User: An arginine stands out on this target, nestled among a nanobody's side chains.

The target is a Bacillota methylmalonyl-CoA epimerase: MKIDHIGYAVKQIDRALSSFKKLGFQFYHMIEDHDRNIKIIFGEKNNYRIELVCPLDKTKKSPVDAYLSKIGPTPYHICYQSANLEVDIENLKKQGFRVIIDPERAVAFNGKRVVFMMNIGFGLMEIVET

The starting nanobody is: EVQLLESGGGEVQPGGSLRLSCAASGFTLSDVQMSWYRQAPGKQREWVSIISRSGETAYAESVKGRFTISRDNAKNTLYLQMSSLRAEDTAVYYCARLVRERVSPLRLRRYEYWGQGTLVTVKP

Modelled complex:
């Protein structure tokens, strides 16, 4: 599986953008994912892709709340590409990974499925279907 | 309880148009993510389009620019407007509802409920 991006939790994307741009990152358009209660923007520098993620509605739970409260802005997962999502999930289960969030289509990835898995020695992994 | 009833399929000439409907009952359609899928004879089911709860949409590359997903919340009905139809669009079209379920504090289950399908035939 190829690496697609690094997920990076931030408190507010607008404030984070100025810092990342000064470091040479170029950013695409903002995406709102109401189903997951997050805002997302992708950026690139030197062939490295990052995904900045912040809560959309602060009165609701988001997947980045714990990271932001305990650490602050931080990278929190690596996302891998999968050409056959079912096969790759089963292979990872054999390696001790467990599915945390079942495959779900995401507008942020043009309707492709994403899945989150976890392993005690690895931590959180995201997989996006290509 | 939960039902999805597709309609609007039929025969059409290449370049023609059809609008598919998916009448939903047992739930509020705007509260969930909805999708269209299709399955041609002898092929695996493939994703066509998605509409999120907030109304954001995405399309498979093969239908982008020709198909439009929409919903009418007052009628609790999902639509797929198809135009510029081609022979390769011949398939049974299904609508699907995303179900989200927390099984435990650390496990979130996702699956889809499917309708019965409506046949679209684009003549050669």
């Amino acid at each position: 599986m190829k690496i697609d991006h690094i997920g990076y939790a931030v408190k507010q994307i607008d404030r984070a953008l100025s810092s990342f741009k000064k470091l040479g990152f170029q950013f695409y358009h903002m995406i709102e994912d109401h189903d997951r209660n997050i805002k997302i923007i992708f950026g690139e520098k030197n062939n490295y892709r990052i995904e900045l993620v912040c809560p959309l509605d602060k009165t609701k739970k988001s997947p980045v709340d714990a990271y932001l409260s305990k650490i602050g802005p931080t990278p929190y997962h690596i996302c891998y590409q999968s050409a056959n999502l079912e096969v790759d999930i089963e292979n990872l289960k054999k390696q001790g990974f467990r599915v945390i969030i079942d495959p779900e289509r995401a507008v942020a990835f043009n309707g492709k499925r994403v899945v989150f898995m976890m392993n005690i020695g690895f931590g959180l992994m995201e997989i996006v279907e290509t | 309880e939960v039902q999805l009833l597709e309609s609007g399929g039929g025969e059409v000439q290449p370049g023609g148009s059809l609008r598919l409907s998916c009448a939903a009952s047992g739930f509020t359609l705007s509260d969930v993510q909805m999708s269209w899928y299709r399955q041609a004879p002898g092929k695996q089911r493939e994703w066509v389009s998605i509409i999120s709860r907030s109304g954001e949409t995405a399309y498979a590359e093969s239908v982008k620019g020709r198909f439009t997903i929409s919903r009418d919340n007052a009628k609790n009905t999902l639509y797929l407007q198809m135009s510029s139809l081609r022979a390769e669009d011949t398939a049974v079209y299904y609508c699907a509802r995303l179900v989200r379920e927390r099984v435990s504090p650390l496990r979130l289950r996702r699956y889809e409920y499917w309708g019965q399908g409506t046949l679209v035939t684009v003549k050669p």

How do they meet?

Expert: Every structure and binding outcome here is computed, not measured. Numbering runs sequentially along each chain, without an antibody scheme. That arginine, target Arg105, meets binder Gln33, Tyr37, Trp47 and Ile50. The binder's CDR3 loop runs along target Val99 to Glu104, while CDR2 reaches target His34 and Asp35.

User: Which direction does binding move with the binder substitutions tyrosine 59 to threonine and arginine 110 to valine?

Expert: Upward, in the prediction, making this the running best. Val110 keeps the backbone hydrogen bond to target Asp102 but gives up packing on Ile101 and a salt bridge to Glu104. Position 59 loses a faint contact with target Asn110. These losses don't explain the gain.

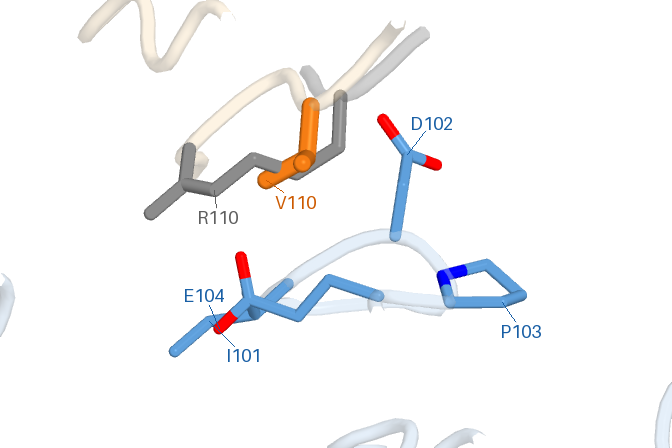
Arginine 110 to valine, old side chain gray and new orange, with target Ile101, Asp102 and Glu104 in blue. Only one of the repeated predictions is pictured each time, with dashes for its possible hydrogen bonds; only those that persist from model to model count as bonds in the text.

User: Is the design with arginine 53 to histidine, serine 54 to lysine and arginine 100 to tryptophan a stronger binder?

Expert: No, it is predicted to be far weaker. The arginines form salt bridges to target Asp35 and Glu104, so removing them may be costly. The variant cannot be placed reliably, leaving its new contacts unknown.

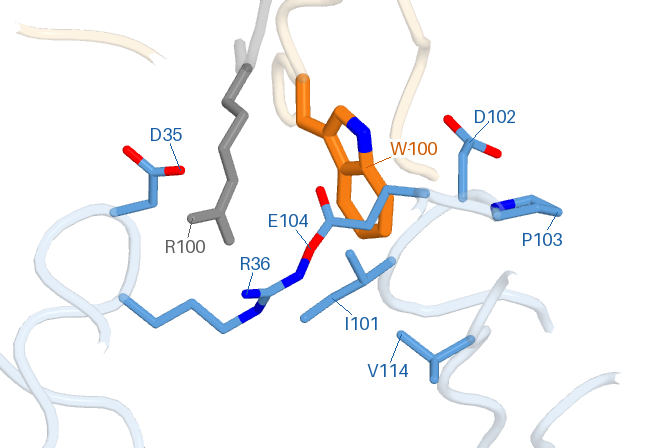
Arginine 100 to tryptophan, overlaid on the earlier pose, near target Asp35, Arg36 and Glu104.

User: How does leucine 98 to lysine affect the thermodynamic favourability of binding?

Expert: It goes up in the model, and Lys98 is carried forward. Leucine only grazes target Glu104, whereas lysine forms salt bridges with both Asp35 and Glu104. A positive charge appears to suit this acidic patch.

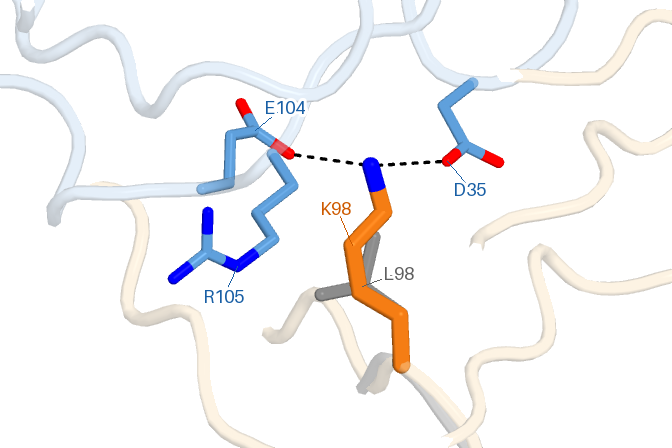
Leucine 98 to lysine, with target Asp35, Glu104 and Arg105.

User: Which way does binding go with arginine 100 to methionine, leucine 106 to phenylalanine and arginine 107 to leucine?

Expert: Sharply downward, as modelled. Met100 and Leu107 still rest against the target, but the salt bridges to its Glu104 and Asp102 vanish, along with hydrogen bonds to its backbone. Position 106 stays peripheral. Nonpolar contact alone seems a poor replacement.

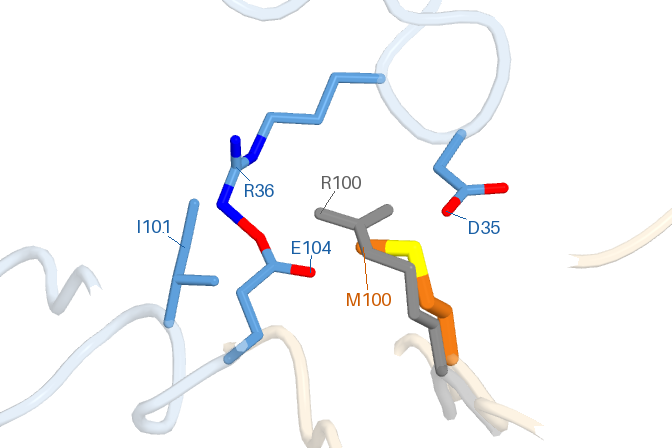
Arginine 100 to methionine, beside target Asp35 and Glu104.

User: Do glutamate 56 to aspartate, arginine 100 to tyrosine and leucine 108 to glycine make a stronger binder?

Expert: No, a much weaker one is predicted. Tyr100 lies against target Ile101 instead of engaging Asp35 and Glu104. Gly108 loses packing on target Ile101 and a backbone hydrogen bond to Asp102, perhaps because glycine loosens the loop. Position 56 remains marginal.

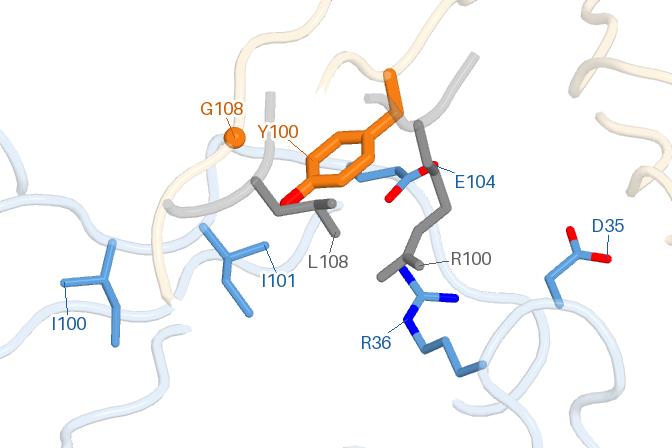
Arginine 100 to tyrosine and leucine 108 to glycine, with target Asp35, Ile100, Ile101 and Glu104.

User: How does favourability respond to arginine 53 to leucine and arginine 107 to phenylalanine?

Expert: It is computed to fall. Both new side chains pack against the target, but neither can retain the salt bridges to its Asp35 and Asp102 or the hydrogen bonds to its backbone. Either loss could matter.

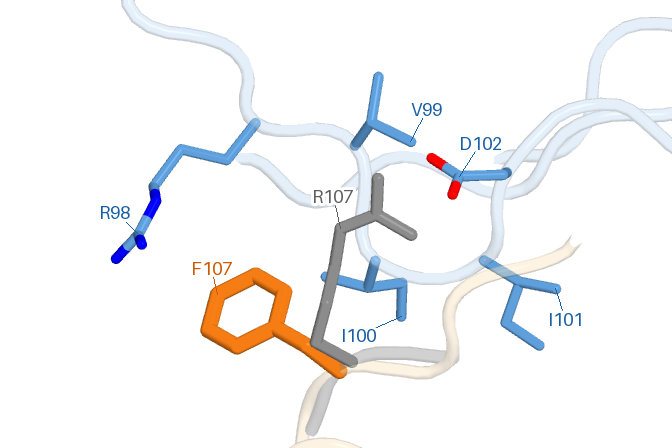
Arginine 107 to phenylalanine, near target Arg98, Val99, Ile100 and Asp102.

User: Where does binding move with threonine 57 to isoleucine, arginine 100 to asparagine and leucine 108 to valine?

Expert: Downward, by prediction. Val108 preserves leucine's contacts, and position 57 has little to lose. The short, neutral Asn100 scarcely reaches target Asp35 and Glu104, making it the likeliest cause.

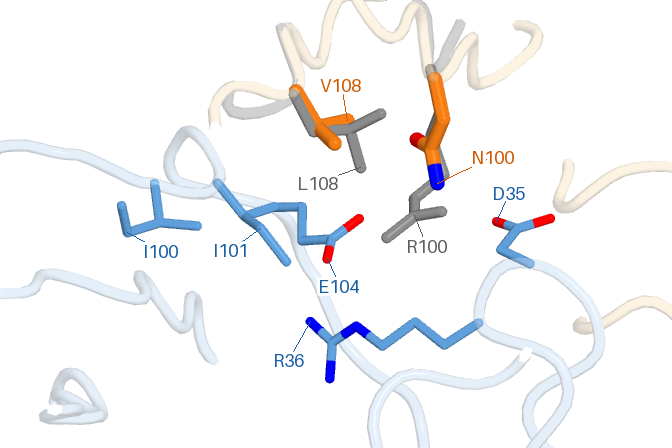
Leucine 108 to valine and arginine 100 to asparagine, with target Asp35, Ile101 and Glu104.

User: Is binding stronger with arginine 53 to tyrosine, alanine 58 to serine and arginine 107 to tyrosine?

Expert: No, it is expected to be weaker. Ser58 adds hydrogen bonds to the backbone of target Asn110 and Gly111. However, Tyr53 loses the salt bridge to target Asp35, and Tyr107 trades the one to target Asp102 for a hydrogen bond. The lost charges may outweigh the additions.

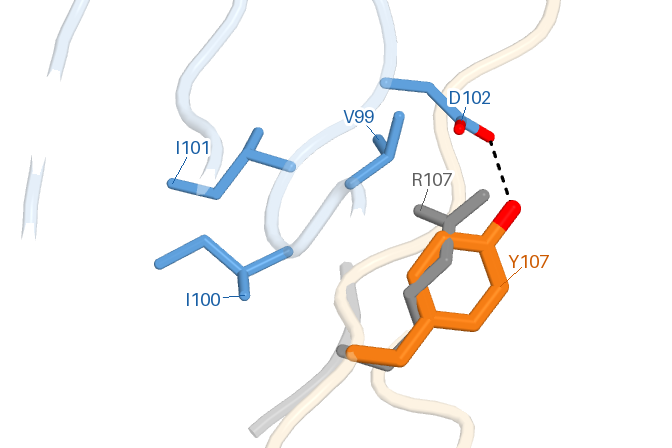
Arginine 107 to tyrosine, beside target Val99, Ile100 and Asp102.

User: What does serine 52 to tyrosine do to the favourability of binding?

Expert: It is essentially unaffected in the model, so Ser52 stays. Serine simply rests on target Val107, while tyrosine adds packing on Ala106 and hydrogen bonds to the backbone from Arg105 to Val107. Binder Tyr37 loses its hydrogen bond to target Arg105, possibly cancelling the benefit.

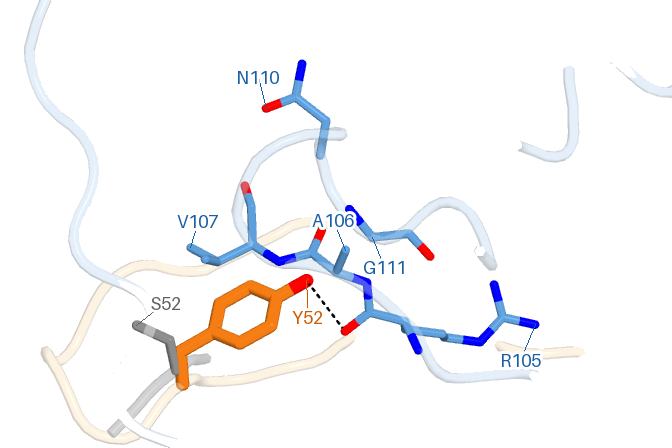
Serine 52 to tyrosine, with target Arg105, Ala106 and Val107.

User: Which direction does binding take with arginine 53 to tyrosine, arginine 100 to serine and arginine 107 to tyrosine?

Expert: The predicted direction is downward. Salt bridges to target Asp35, Glu104 and Asp102 disappear. The tyrosines still pack, but Ser100 hardly reaches the target, probably leaving the acidic patch less well matched.

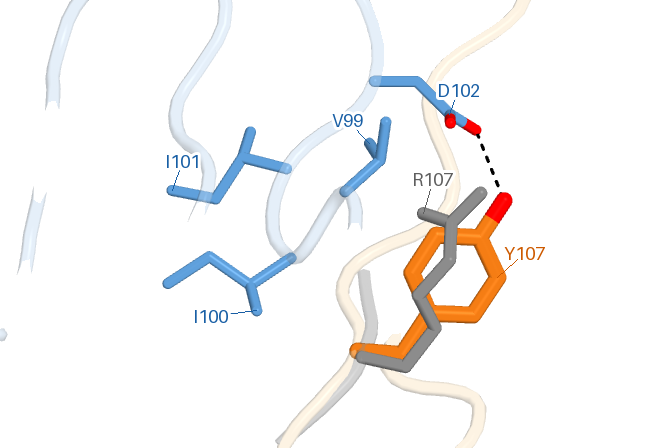
Arginine 107 to tyrosine, along target Val99 to Asp102.

User: Is the design with leucine 106 to threonine, leucine 108 to tyrosine and arginine 109 to serine a stronger binder?

Expert: No, it is modelled as weaker. These positions keep much the same contacts, so the cause is unclear. Neighbouring binder Arg107 loses its hydrogen bond to the backbone of target Val99, which may reflect a shifted loop.

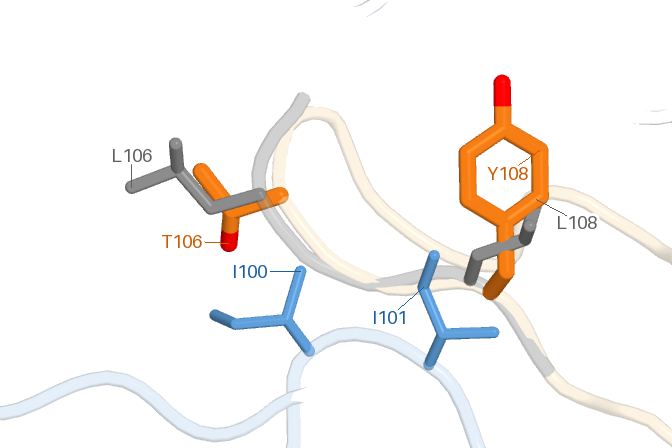
Leucine 108 to tyrosine and leucine 106 to threonine, near target Ile100 and Ile101.

User: How is favourability affected by leucine 106 to tryptophan, arginine 107 to tyrosine and leucine 108 to isoleucine?

Expert: It is predicted to rise, and all three join the running best. Tyr107 packs along target Val99, Ile100 and Asp102, with a hydrogen bond to Asp102 replacing the salt bridge. Trp106 only skims the surface, and Ile108 keeps leucine's contacts. No single substitution can take the credit. The earlier designs with Tyr107 both lack binder Arg53, which may explain their different outcome.

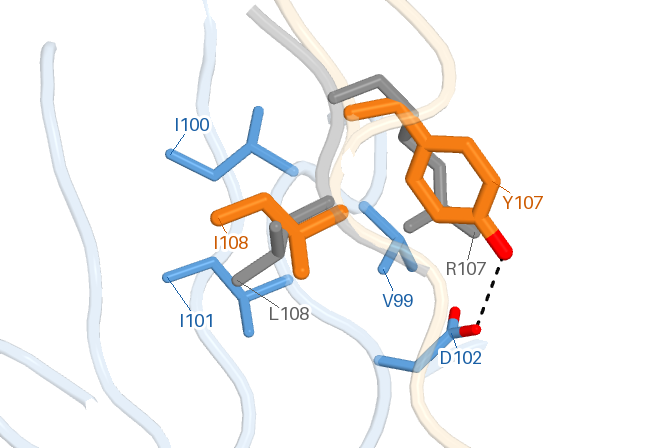
Arginine 107 to tyrosine and leucine 108 to isoleucine, along target Val99 to Asp102.

User: Which way does binding move with glutamate 56 to glycine and isoleucine 108 to leucine?

Expert: Nowhere; the prediction stays about flat, and the running best stands. Gly56 largely loses touch with target Val107, while Leu108 makes the same contacts as isoleucine. Both positions seem to allow some latitude.

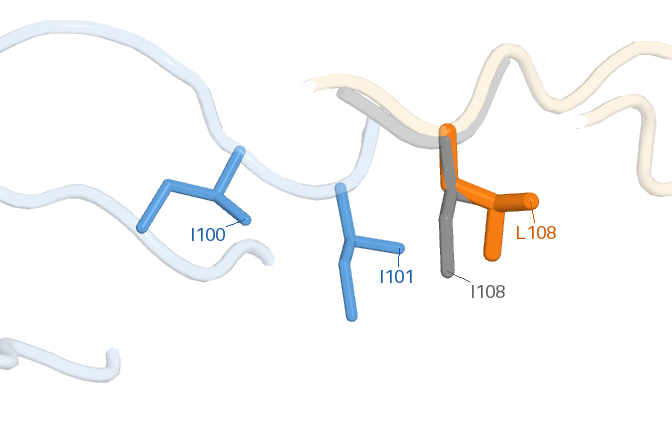
Isoleucine 108 to leucine, with target Ile100 and Ile101.

User: Does serine 54 to histidine give a stronger binder?

Expert: No, the computed binding is weaker. His54 packs against target His34, which serine only brushes, but binder Arg53 loses its hydrogen bond to that residue's backbone, and binder Ser52 loses its packing on target Val107. The larger ring may displace its neighbours.

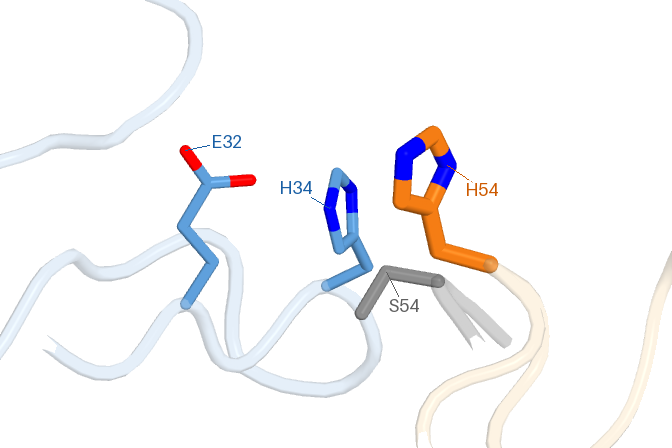
Serine 54 to histidine, beside target Glu32 and His34.

User: Does serine 52 to threonine change how favourable binding is?

Expert: Not appreciably in the prediction, so serine is kept. Both sit against target Val107, and the extra methyl group finds no new partner.

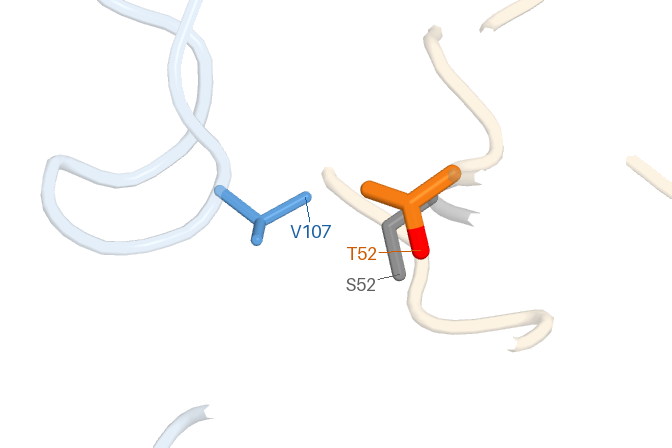
Serine 52 to threonine, next to target Val107.

User: Where does binding go with tryptophan 106 to methionine?

Expert: It stays about level in the model, and Trp106 remains. Either side chain only skirts target Val99 and Ile100, suggesting that the aromatic ring contributes little.

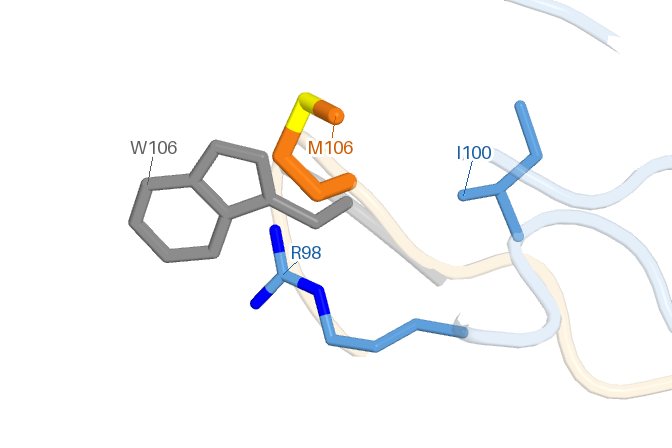
Tryptophan 106 to methionine, near target Arg98 and Ile100.

User: Which design is best overall?

Expert: The one carrying Thr59, Lys98, Trp106, Tyr107, Ile108 and Val110. It is predicted to bind far better than the start, with a confidently modelled interface.

Its sequence is: EVQLLESGGGEVQPGGSLRLSCAASGFTLSDVQMSWYRQAPGKQREWVSIISRSGETATAESVKGRFTISRDNAKNTLYLQMSSLRAEDTAVYYCARKVRERVSPWYIRVYEYWGQGTLVTVKP

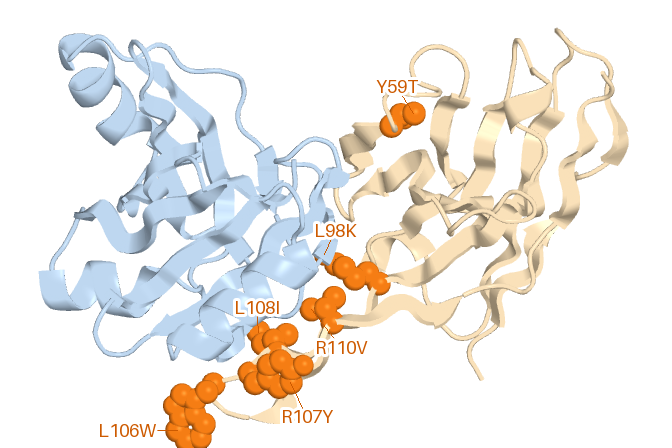
The final complex, target pale blue and binder pale orange, with side chains that differ from the start as orange spheres.

User: What does this target want from a binder?

Expert: The predictions favour long, positive side chains facing target Asp35 and Glu104, supplied by binder Arg53, Lys98 and Arg100. Only the lysine's benefit is isolated, but every design replacing either arginine fares worse.

Along target Val99 to Asp102, they favour backbone hydrogen bonds from binder positions 108 and 110, with leucine or isoleucine at 108 covering target Ile101 and valine sufficing at 110. Binder position 107 appears to need both packing and a polar link to target Asp102, as tyrosine or arginine provides. Binder Gln33, Tyr37, Trp47 and Ile50 hold target Arg105, though no substitution tests them.

The predictions argue against neutralising binder positions 53 and 100, histidine at 54, and probably a purely nonpolar side chain at 107 or glycine at 108. Added contacts, as with tyrosine at 52, may bring nothing when an existing one is lost.